# Side-chain swaps in an antibody Fv against a Sel1 repeat protein

Target, a Sel1 repeat protein from Alphaproteobacteria (possibly one domain of it): MAYSDTPVEPANLLGAHSLPDDLYRAGLAYATGTGTEINLVEAHKWFNLAAVRGHEDARAQRQEMAEMLTSAEVKLALQSARDWMKLAN

Starting antibody Fv: VH: QVQLVQSGAEVKKPGSSVKVSCKASGYTFDSNSISWVRQAPGQGLEWMGRIATMFGLTNYAQKFQGRVTITADKSTSTAYMELSSLRSEDTAVYYCARRYTYSGSGYSLAYWGQGTTVTVSS VL: QSVLTQPPSASGTPGQRVTISCSGSSSNDIDDNFNWYQQLPGTAPKLLIYDNNKRPRGVPDRFSGSKSGTSASLAISGLQSEDEADYYCAARDSSLRVLVFGGGIKLTVL

Predicted complex (target, then binder):
């Protein structure tokens, strides 16, 4: 699937209906500081959620974030993703 | 067919800097991180740092923080390691290495350059 | 920073099974992903074991890895003369986000 040129919605507007590419682009925004401050814990979360929903590139980017984070930070990101999935369902 | 080809040997004076290149081929450069590892004569392996090539994000070992700079040029598929304020104890073989795609860790280094000998002497 | 300790040397005879150890200094800082490298004289290191006990394609199954807590072991069965090399364990210090190598062990085949 080609990447959308549509602006990525802010992370607080993402939900159960969001496309995997929307989640992936939120991850990119946090990894690069586009429209937000850089936050690699958030980037990991959104790449993880995109990967769970089948985004082909998200797994690699999640791995890159994990390599830049401490174990404690990865644990926080994983918990945040689990919490988000509970609310989105 | 992943291949990492490093620049040639260097002889440097104390206090100067060295910049070693690592040209990657056989894979999508942006998709994998590159680490730099050195080995002084008769000594063990010492990890210096890495770069996430897609984002330009780096981690450095604390020992080298402030002296090492790792960069990447996506247009040439080349990573660089620059070490400044060289001392005689920086004499070593410097390797670039790329992570193994199938590992759960980005620190399992499966593909290695041939090594670059840097000699620091007066 | 975490330290990985290896004995400086080991030896064995052809056909023997040899076990090479690697001990971590702190369980709270070491990642669960130990890896092992073989380095023949004058060459770059070669990844032998990743993720504690998995072999990259092309590594013979006589090489096996295991982990117990913060310690790791590499076993070489059916020892051959070409196994004479330096062997390094490595693991990530997760609190500092750095890779730590053991000091290396020289295996001599007699």
């Amino acid at each position: 699937m080609a990447y959308s040129d549509t602006p990525v919605e802010p992370a607080n507007l993402l939900g159960a209906h969001s496309l995997p590419d929307d989640l992936y682009r939120a991850g990119l925004a946090y990894a690069t500081g586009t429209g937000t401050e850089i936050n690699l814990v958030e980037a990991h979360k959104w790449f993880n959620l995109a990967a769970v929903r089948g985004h082909e590139d998200a797994r690699a980017q999640r791995q890159e974030m994990a390599e830049m984070l401490t174990s404690a930070e990865v644990k926080l990101a994983l918990q945040s993703a689990r919490d988000w999935m509970k609310l989105a369902n | 067919q992943v291949q990492l080809v490093q620049s040639g040997a260097e002889v440097k004076k104390p206090g100067s800097s060295v910049k070693v290149s690592c040209k990657a081929s056989g894979y999508t450069f942006d998709s994998n991180s590159i680490s730099w590892v050195r080995q002084a004569p008769g000594q063990g392996l010492e990890w210096m740092g890495r770069i996430a090539t897609m984002f330009g994000l780096t981690n450095y070992a604390q020992k080298f923080q402030g002296r090492v700079t790792i960069t990447a040029d996506k247009s040439t598929s080349t990573a660089y390691m620059e070490l400044s304020s060289l001392r005689s104890e920086d004499t070593a073989v410097y390797y670039c290495a790329r992570r193994y795609t199938y590992s759960g860790s980005g620190y399992s280094l499966a593909y290695w350059g041939q090594g670059t000998t840097v000699t620091v002497s007066s | 920073q975490s330290v990985l300790t290896q004995p400086p040397s080991a030896s064995g005879t052809p056909g023997q099974r040899v076990t090479i150890s690697c001990s971590g200094s702190s369980s709270n800082d070491i990642d669960d992903n130990f890896n092992w490298y073989q380095q023949l004289p004058g060459t770059a290191p070669k990844l032998l074991i990743y993720d504690n006990n998995k072999r990259p394609r092309g590594v013979p199954d006589r090489f096996s890895g295991s982990k117990s807590g913060t310690s790791a072991s590499l076993a070489i069965s059916g020892l051959q003369s070409e196994d004479e090399a330096d062997y390094y364990c490595a693991a990530r210090d997760s609190s500092l986000r750095v890779l730590v190598f053991g000091g290396g062990i020289k295996l001599t085949v007699l």

Binder residues carry H: (heavy chain) or L: (light chain), and target residues have no prefix. Numbering runs sequentially along each chain. All structures and binding outcomes were computed, not measured.

The site was mostly helical. It combined a largely hydrophobic patch (L28, A31, T32, L40, F47, M65), a polar stretch (Q61, Q63 and the acidic E64 and E67), and a loop at L69 and T70 leading to S71. In the starting design, H:F55 and H:L57 covered the patch, H:R50 formed a salt bridge with E64, and L:R92 hydrogen-bonded to the backbone of A66, E67 and L69.

## Trial 1: H:A52V and H:R99L

When these swaps entered the starting design, predicted binding declined. H:A52 had grazed E64, and H:R99 had rested against Q63. The variant could not be placed reliably on the target, so its contacts offered no explanation, and the start remained the running best.

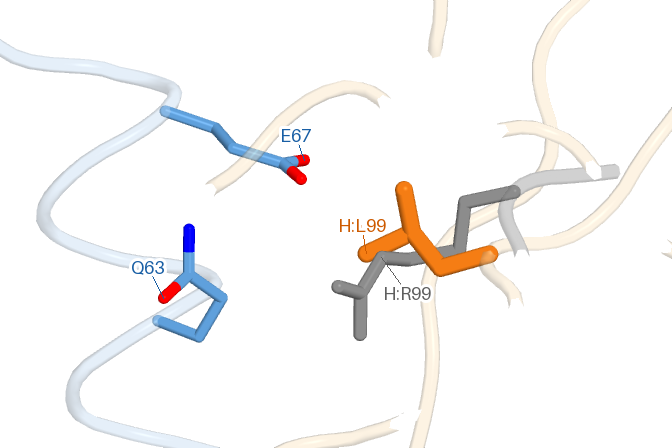
H:R99L beside Q63 and E67, with the old side chain gray, the new one orange and target residues blue. Dashes in these pictures mark polar contacts in a single prediction; a bond that most other predictions lack is treated as absent in the text.

## Trial 2: H:G106L and H:Y107M

Relative to the running best, this pair greatly strengthened the predicted association. In CDR-H3, H:G106 had offered E67 a backbone hydrogen bond, whereas leucine lay against A66 and E67. Methionine, like the tyrosine before it, touched E67 and hydrogen-bonded there. Added nonpolar contact may have outweighed bonds lost to Q63 and S71, though neither swap was tested alone. Both were carried forward.

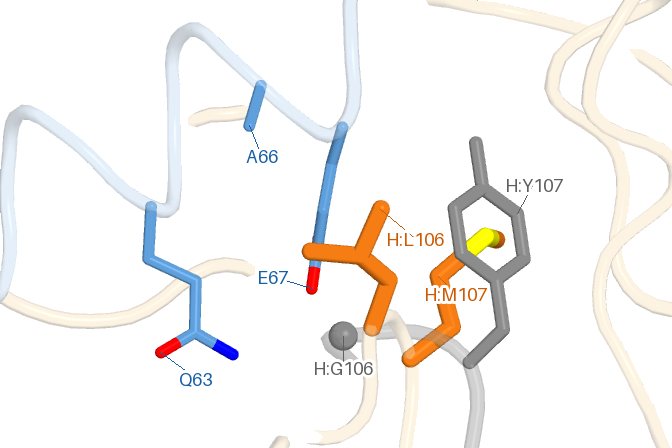
H:G106L and H:Y107M with Q63, A66 and E67.

## Trial 3: H:N32Y, H:M54F and H:T101G

This variant gave roughly equal predicted affinity. Phenylalanine kept the methionine's contact with L28 but lost Q61, suggesting that another hydrophobic side chain could serve here. H:Y32 only brushed E64, as asparagine had, and H:101 made no lasting contact either way. L:D31 gained a hydrogen bond to S71, but the swaps were not kept.

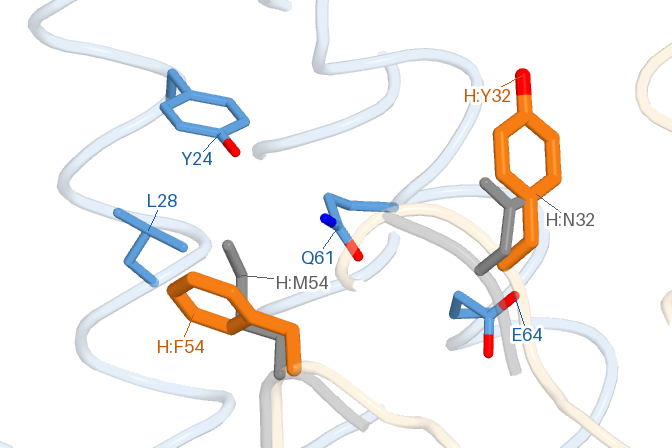
H:M54F and H:N32Y with Y24, L28, Q61 and E64.

## Trial 4: H:M54H and L:R92V

These swaps made a far worse predicted binder and were dropped. H:M54 had touched L28 and Q61, while L:R92 had bonded to the backbone at the helix end. No dependable complex emerged. Histidine is more polar than methionine, and valine's side chain cannot donate hydrogen bonds, so either could have contributed.

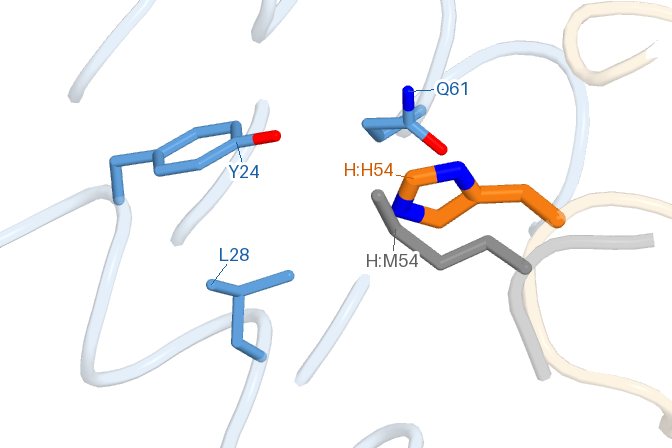
H:M54H with Y24, L28 and Q61.

## Trial 5: H:R50Y and L:R92S

The binder was altered at two arginines, and its modelled grip loosened sharply. H:R50 had formed salt bridges with E64 and E67, and L:R92 had held the adjacent backbone. Removing two positive charges beside an acidic stretch plausibly hurt, although the variant's placement was too uncertain to check. The running best stood.

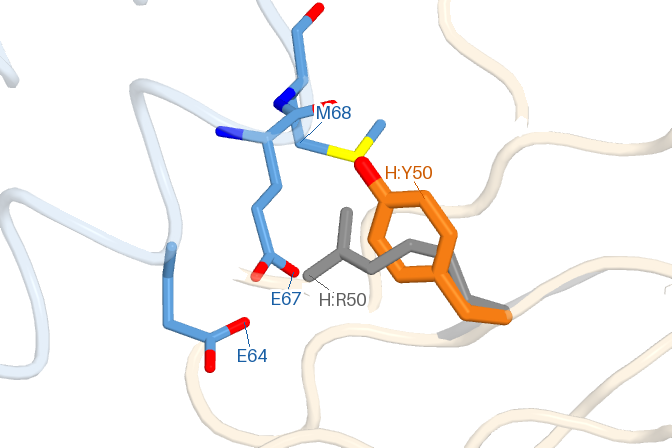
H:R50Y, overlaid on the earlier design's pose, with E64, E67 and M68.

## Trial 6: H:L106T and L:S95Q

Of the running best and this variant, neither was predicted to bind clearly better, so nothing was carried forward. Threonine lay against Q63, E64 and E67, where leucine had met A66 and E67. L:95 merely skimmed T70 in both. H:106 thus seemed to accept a small polar side chain that still made contact.

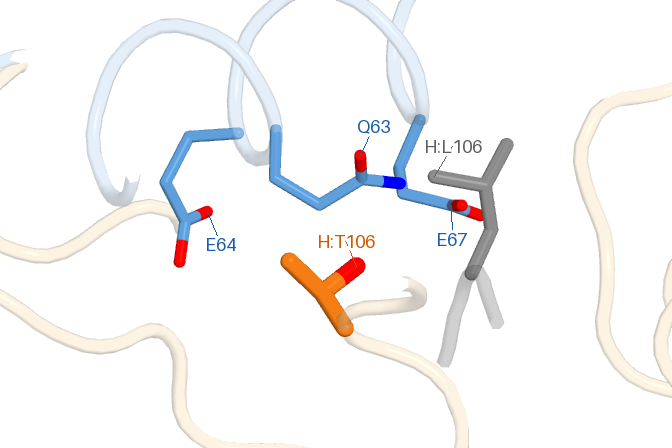
H:L106T with Q63, E64 and E67, the old binder overlaid on the new pose.

## Trial 7: H:S33F and L:S94M

When these swaps entered the running best, predicted binding fell steeply, and they were discarded. The backbone of H:S33 had bonded to E64, while L:S94 had lightly touched L69, T70 and S71. A phenyl ring may have crowded the helix, but there was no trustworthy pose to confirm it.

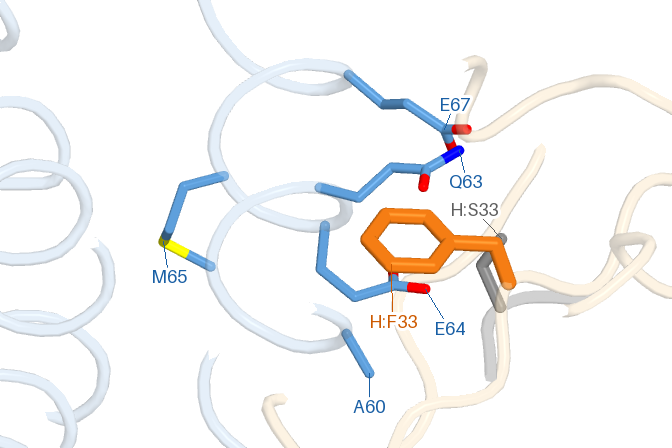
H:S33F, overlaid on the earlier design's pose, with A60, Q63, E64, M65 and E67.

## Trial 8: H:S105H and L:R92E

Relative to the running best, this pair greatly weakened the predicted association and was dropped. H:S105 had made a backbone hydrogen bond to Q63. The new contacts were uncertain, but a helix's C-terminal end exposes carbonyl oxygens, which should suit arginine at L:92 much better than a negative glutamate.

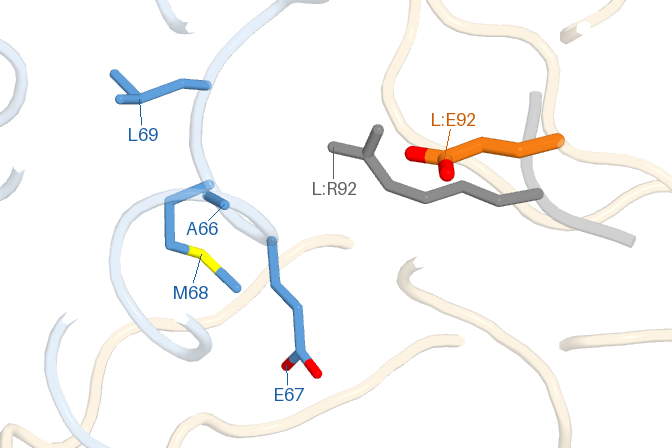
L:R92E with A66, E67, M68 and L69.

## Trial 9: H:M107Y and L:S94D

This variant brought a gain in predicted affinity. Where serine had hardly reached the target, L:D94 in CDR-L3 settled against T70 and S71 and hydrogen-bonded to both the backbone and side chain of S71. A carboxylate is well suited to accepting bonds from such amide and hydroxyl groups.

The restored H:Y107 lost methionine's hold on E67. Elsewhere, H:N32 replaced H:S33 in bonding to E64, H:R50 lost its E64 salt bridge, and H:R99 gained one with E67. Aspartate looked the likelier contributor, and both swaps were carried forward.

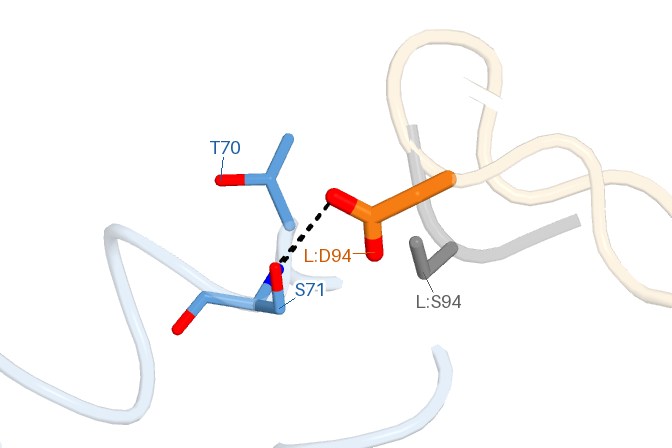
L:S94D with T70 and S71.

## Trial 10: H:S31R, L:I30F and L:D94S

These swaps produced a far worse predicted binder and were not kept. H:R31 formed a salt bridge with D57, where serine had only grazed the target, and L:30 made no steady contact either way. Serine at L:94 gave up T70 and S71, a loss the new salt bridge apparently could not offset.

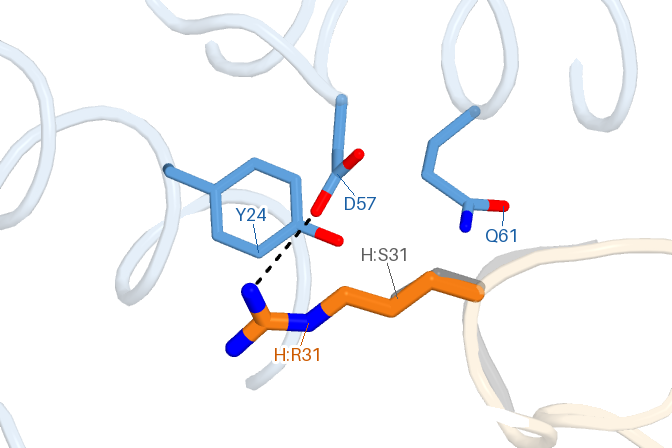
H:S31R with Y24, D57 and Q61, the old binder overlaid on the new pose.

## Trial 11: H:S33T, H:S105D and L:R92N

The binder took three swaps, and its computed grip loosened greatly. Threonine preserved the hydrogen bond from H:33 to E67, while H:D105 lost a faint contact with Q63. L:N92 lost arginine's bonds to the E67 and L69 backbone, probably for lack of reach. The added negative charge may also have hurt. The running best stood.

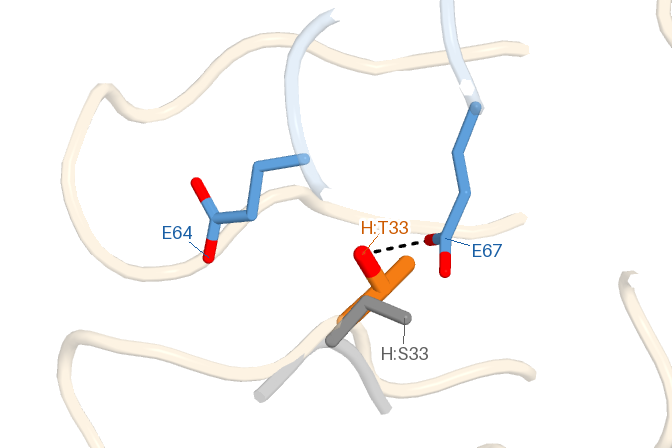
H:S33T with E64 and E67.

## Trial 12: H:N32Y and L:D94S

Of the two designs, the running best was by far the better predicted binder and was retained. Tyrosine lost the backbone bond from H:32 to E64, and serine lost the bonds to S71. Because H:N32Y had been tolerated in trial 3, suspicion fell on removing the aspartate, although H:N32 had not yet formed its bond then.

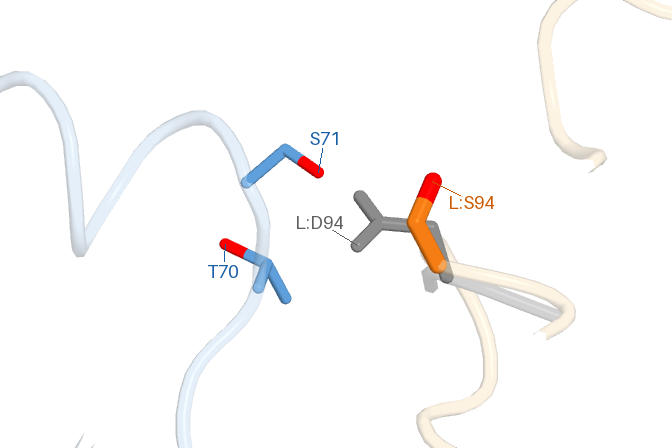
L:D94S with T70 and S71.

## Trial 13: H:D30T, H:R99S and H:Y107M

When these swaps were introduced, predicted binding improved, and all three were carried forward. H:T30 made a backbone hydrogen bond to Q61, where aspartate had only brushed Q61 and E64. Removing a negative charge near E64 may also have helped. H:S99 surrendered the Q63 contact and E67 salt bridge, and H:107 had no stable contact before or after. Credit could not be divided, but arginine at H:99 appeared dispensable here.

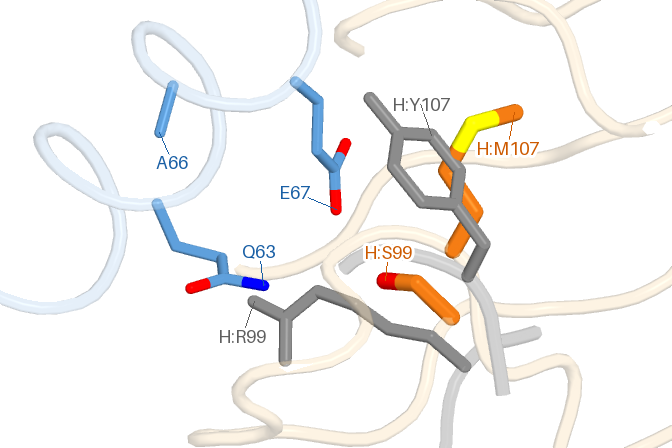
H:R99S and H:Y107M with Q63, A66 and E67.

## Trial 14: H:S33F, L:R92G and L:D94P

Relative to the running best, this trio severely weakened the predicted association and was discarded. The old residues had hydrogen-bonded to E67, L69 and S71, and none of the replacements had a polar side chain. Without a reliable pose, their effects could not be separated.

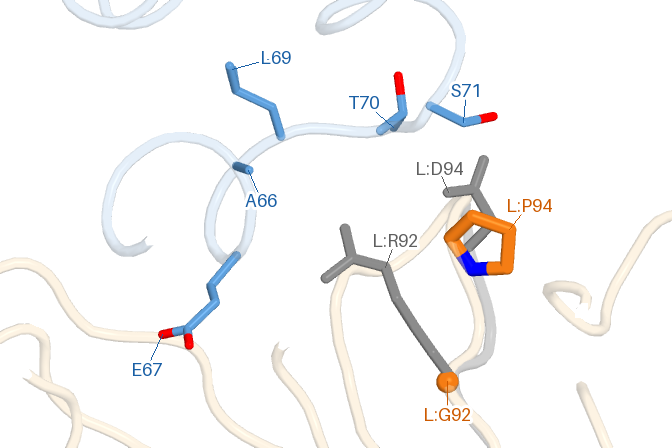
L:D94P and L:R92G, overlaid on the earlier design's pose, with A66, E67, L69, T70 and S71.

## Trial 15: L:D94Y and L:R97F

This variant suffered a large loss in predicted affinity and was dropped. Tyrosine only skimmed T70 and made no bonds to S71. Phenylalanine still lay against M68, L69 and T70 but lacked arginine's bond to the M68 backbone. Aromatic bulk seemed a poor substitute for hydrogen bonding along this loop.

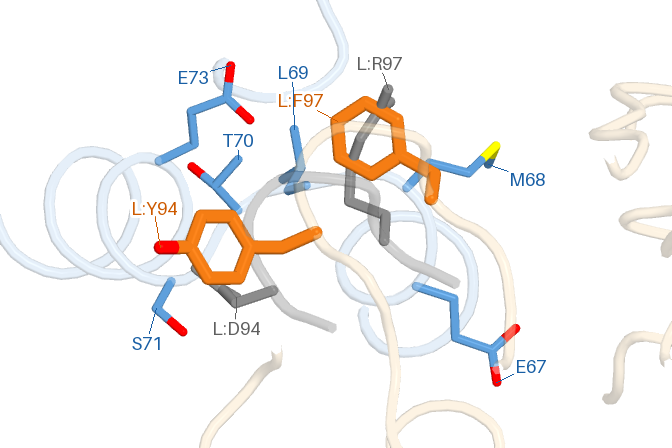
L:R97F and L:D94Y with E67, M68, L69, T70, S71 and E73.

## Trial 16: H:S33D and L:R92K

This pair made a far worse predicted binder and was not kept. Lysine maintained the backbone bonds to E67 and L69 and added A66. H:D33, however, traded serine's bond to E67 for a negative charge close to E64, and H:T30 lost its bond to Q61. Repulsion was the likelier cause, though lysine was not tested alone.

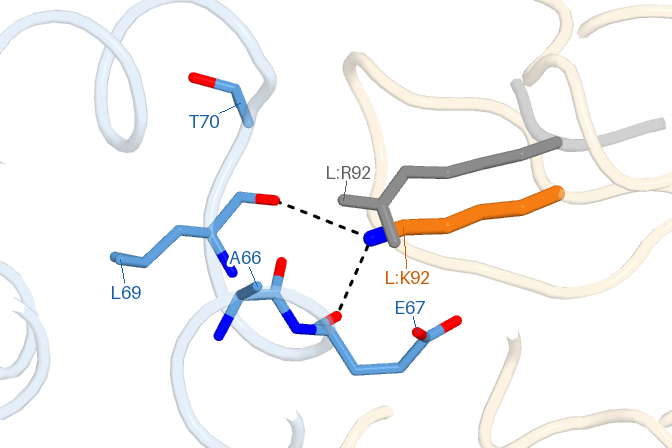
L:R92K with A66, E67, L69 and T70.

## The final design

The overall best came from trial 13. It differed from the start by H:D30T, H:R99S, H:G106L, H:Y107M and L:S94D, and was predicted to bind far better, with a confidently modelled interface.

Final sequences: VH: QVQLVQSGAEVKKPGSSVKVSCKASGYTFTSNSISWVRQAPGQGLEWMGRIATMFGLTNYAQKFQGRVTITADKSTSTAYMELSSLRSEDTAVYYCARSYTYSGSLMSLAYWGQGTTVTVSS VL: QSVLTQPPSASGTPGQRVTISCSGSSSNDIDDNFNWYQQLPGTAPKLLIYDNNKRPRGVPDRFSGSKSGTSASLAISGLQSEDEADYYCAARDDSLRVLVFGGGIKLTVL

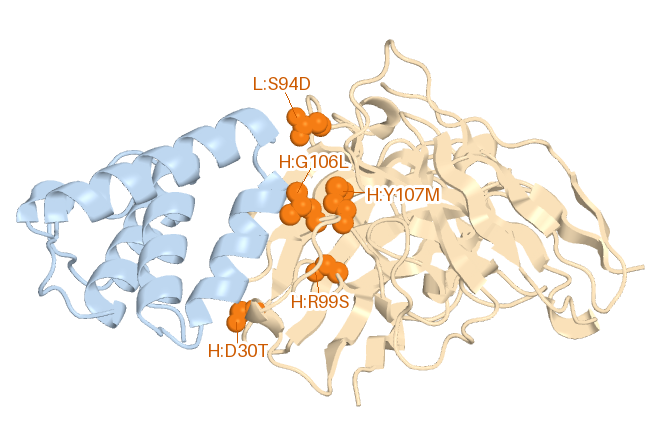
The final complex, with the target pale blue, the binder pale orange and side chains that differ from the start as orange spheres.

## What this target wants

The predictions favored hydrogen bonding around the helix end and loop: aspartate at L:94 for S71, and arginines at L:92 and L:97 for the backbone of E67, M68 and L69. Every variant replacing one of these fared far worse, though always alongside other swaps.

Along the helix, they favored a small, neutral hydroxyl at H:33 for E67, backbone bonds from H:T30 and H:N32 to Q61 and E64, and leucine or threonine at H:106. H:R50 stayed against E67 and M68. Hydrophobic H:M54, H:F55 and H:L57 covered the patch and its edge, although the last two were never varied.

The predictions argued against bulk or negative charge at H:33, short or acidic residues at L:92, and trading the light chain's hydrogen bonds for aromatic contact.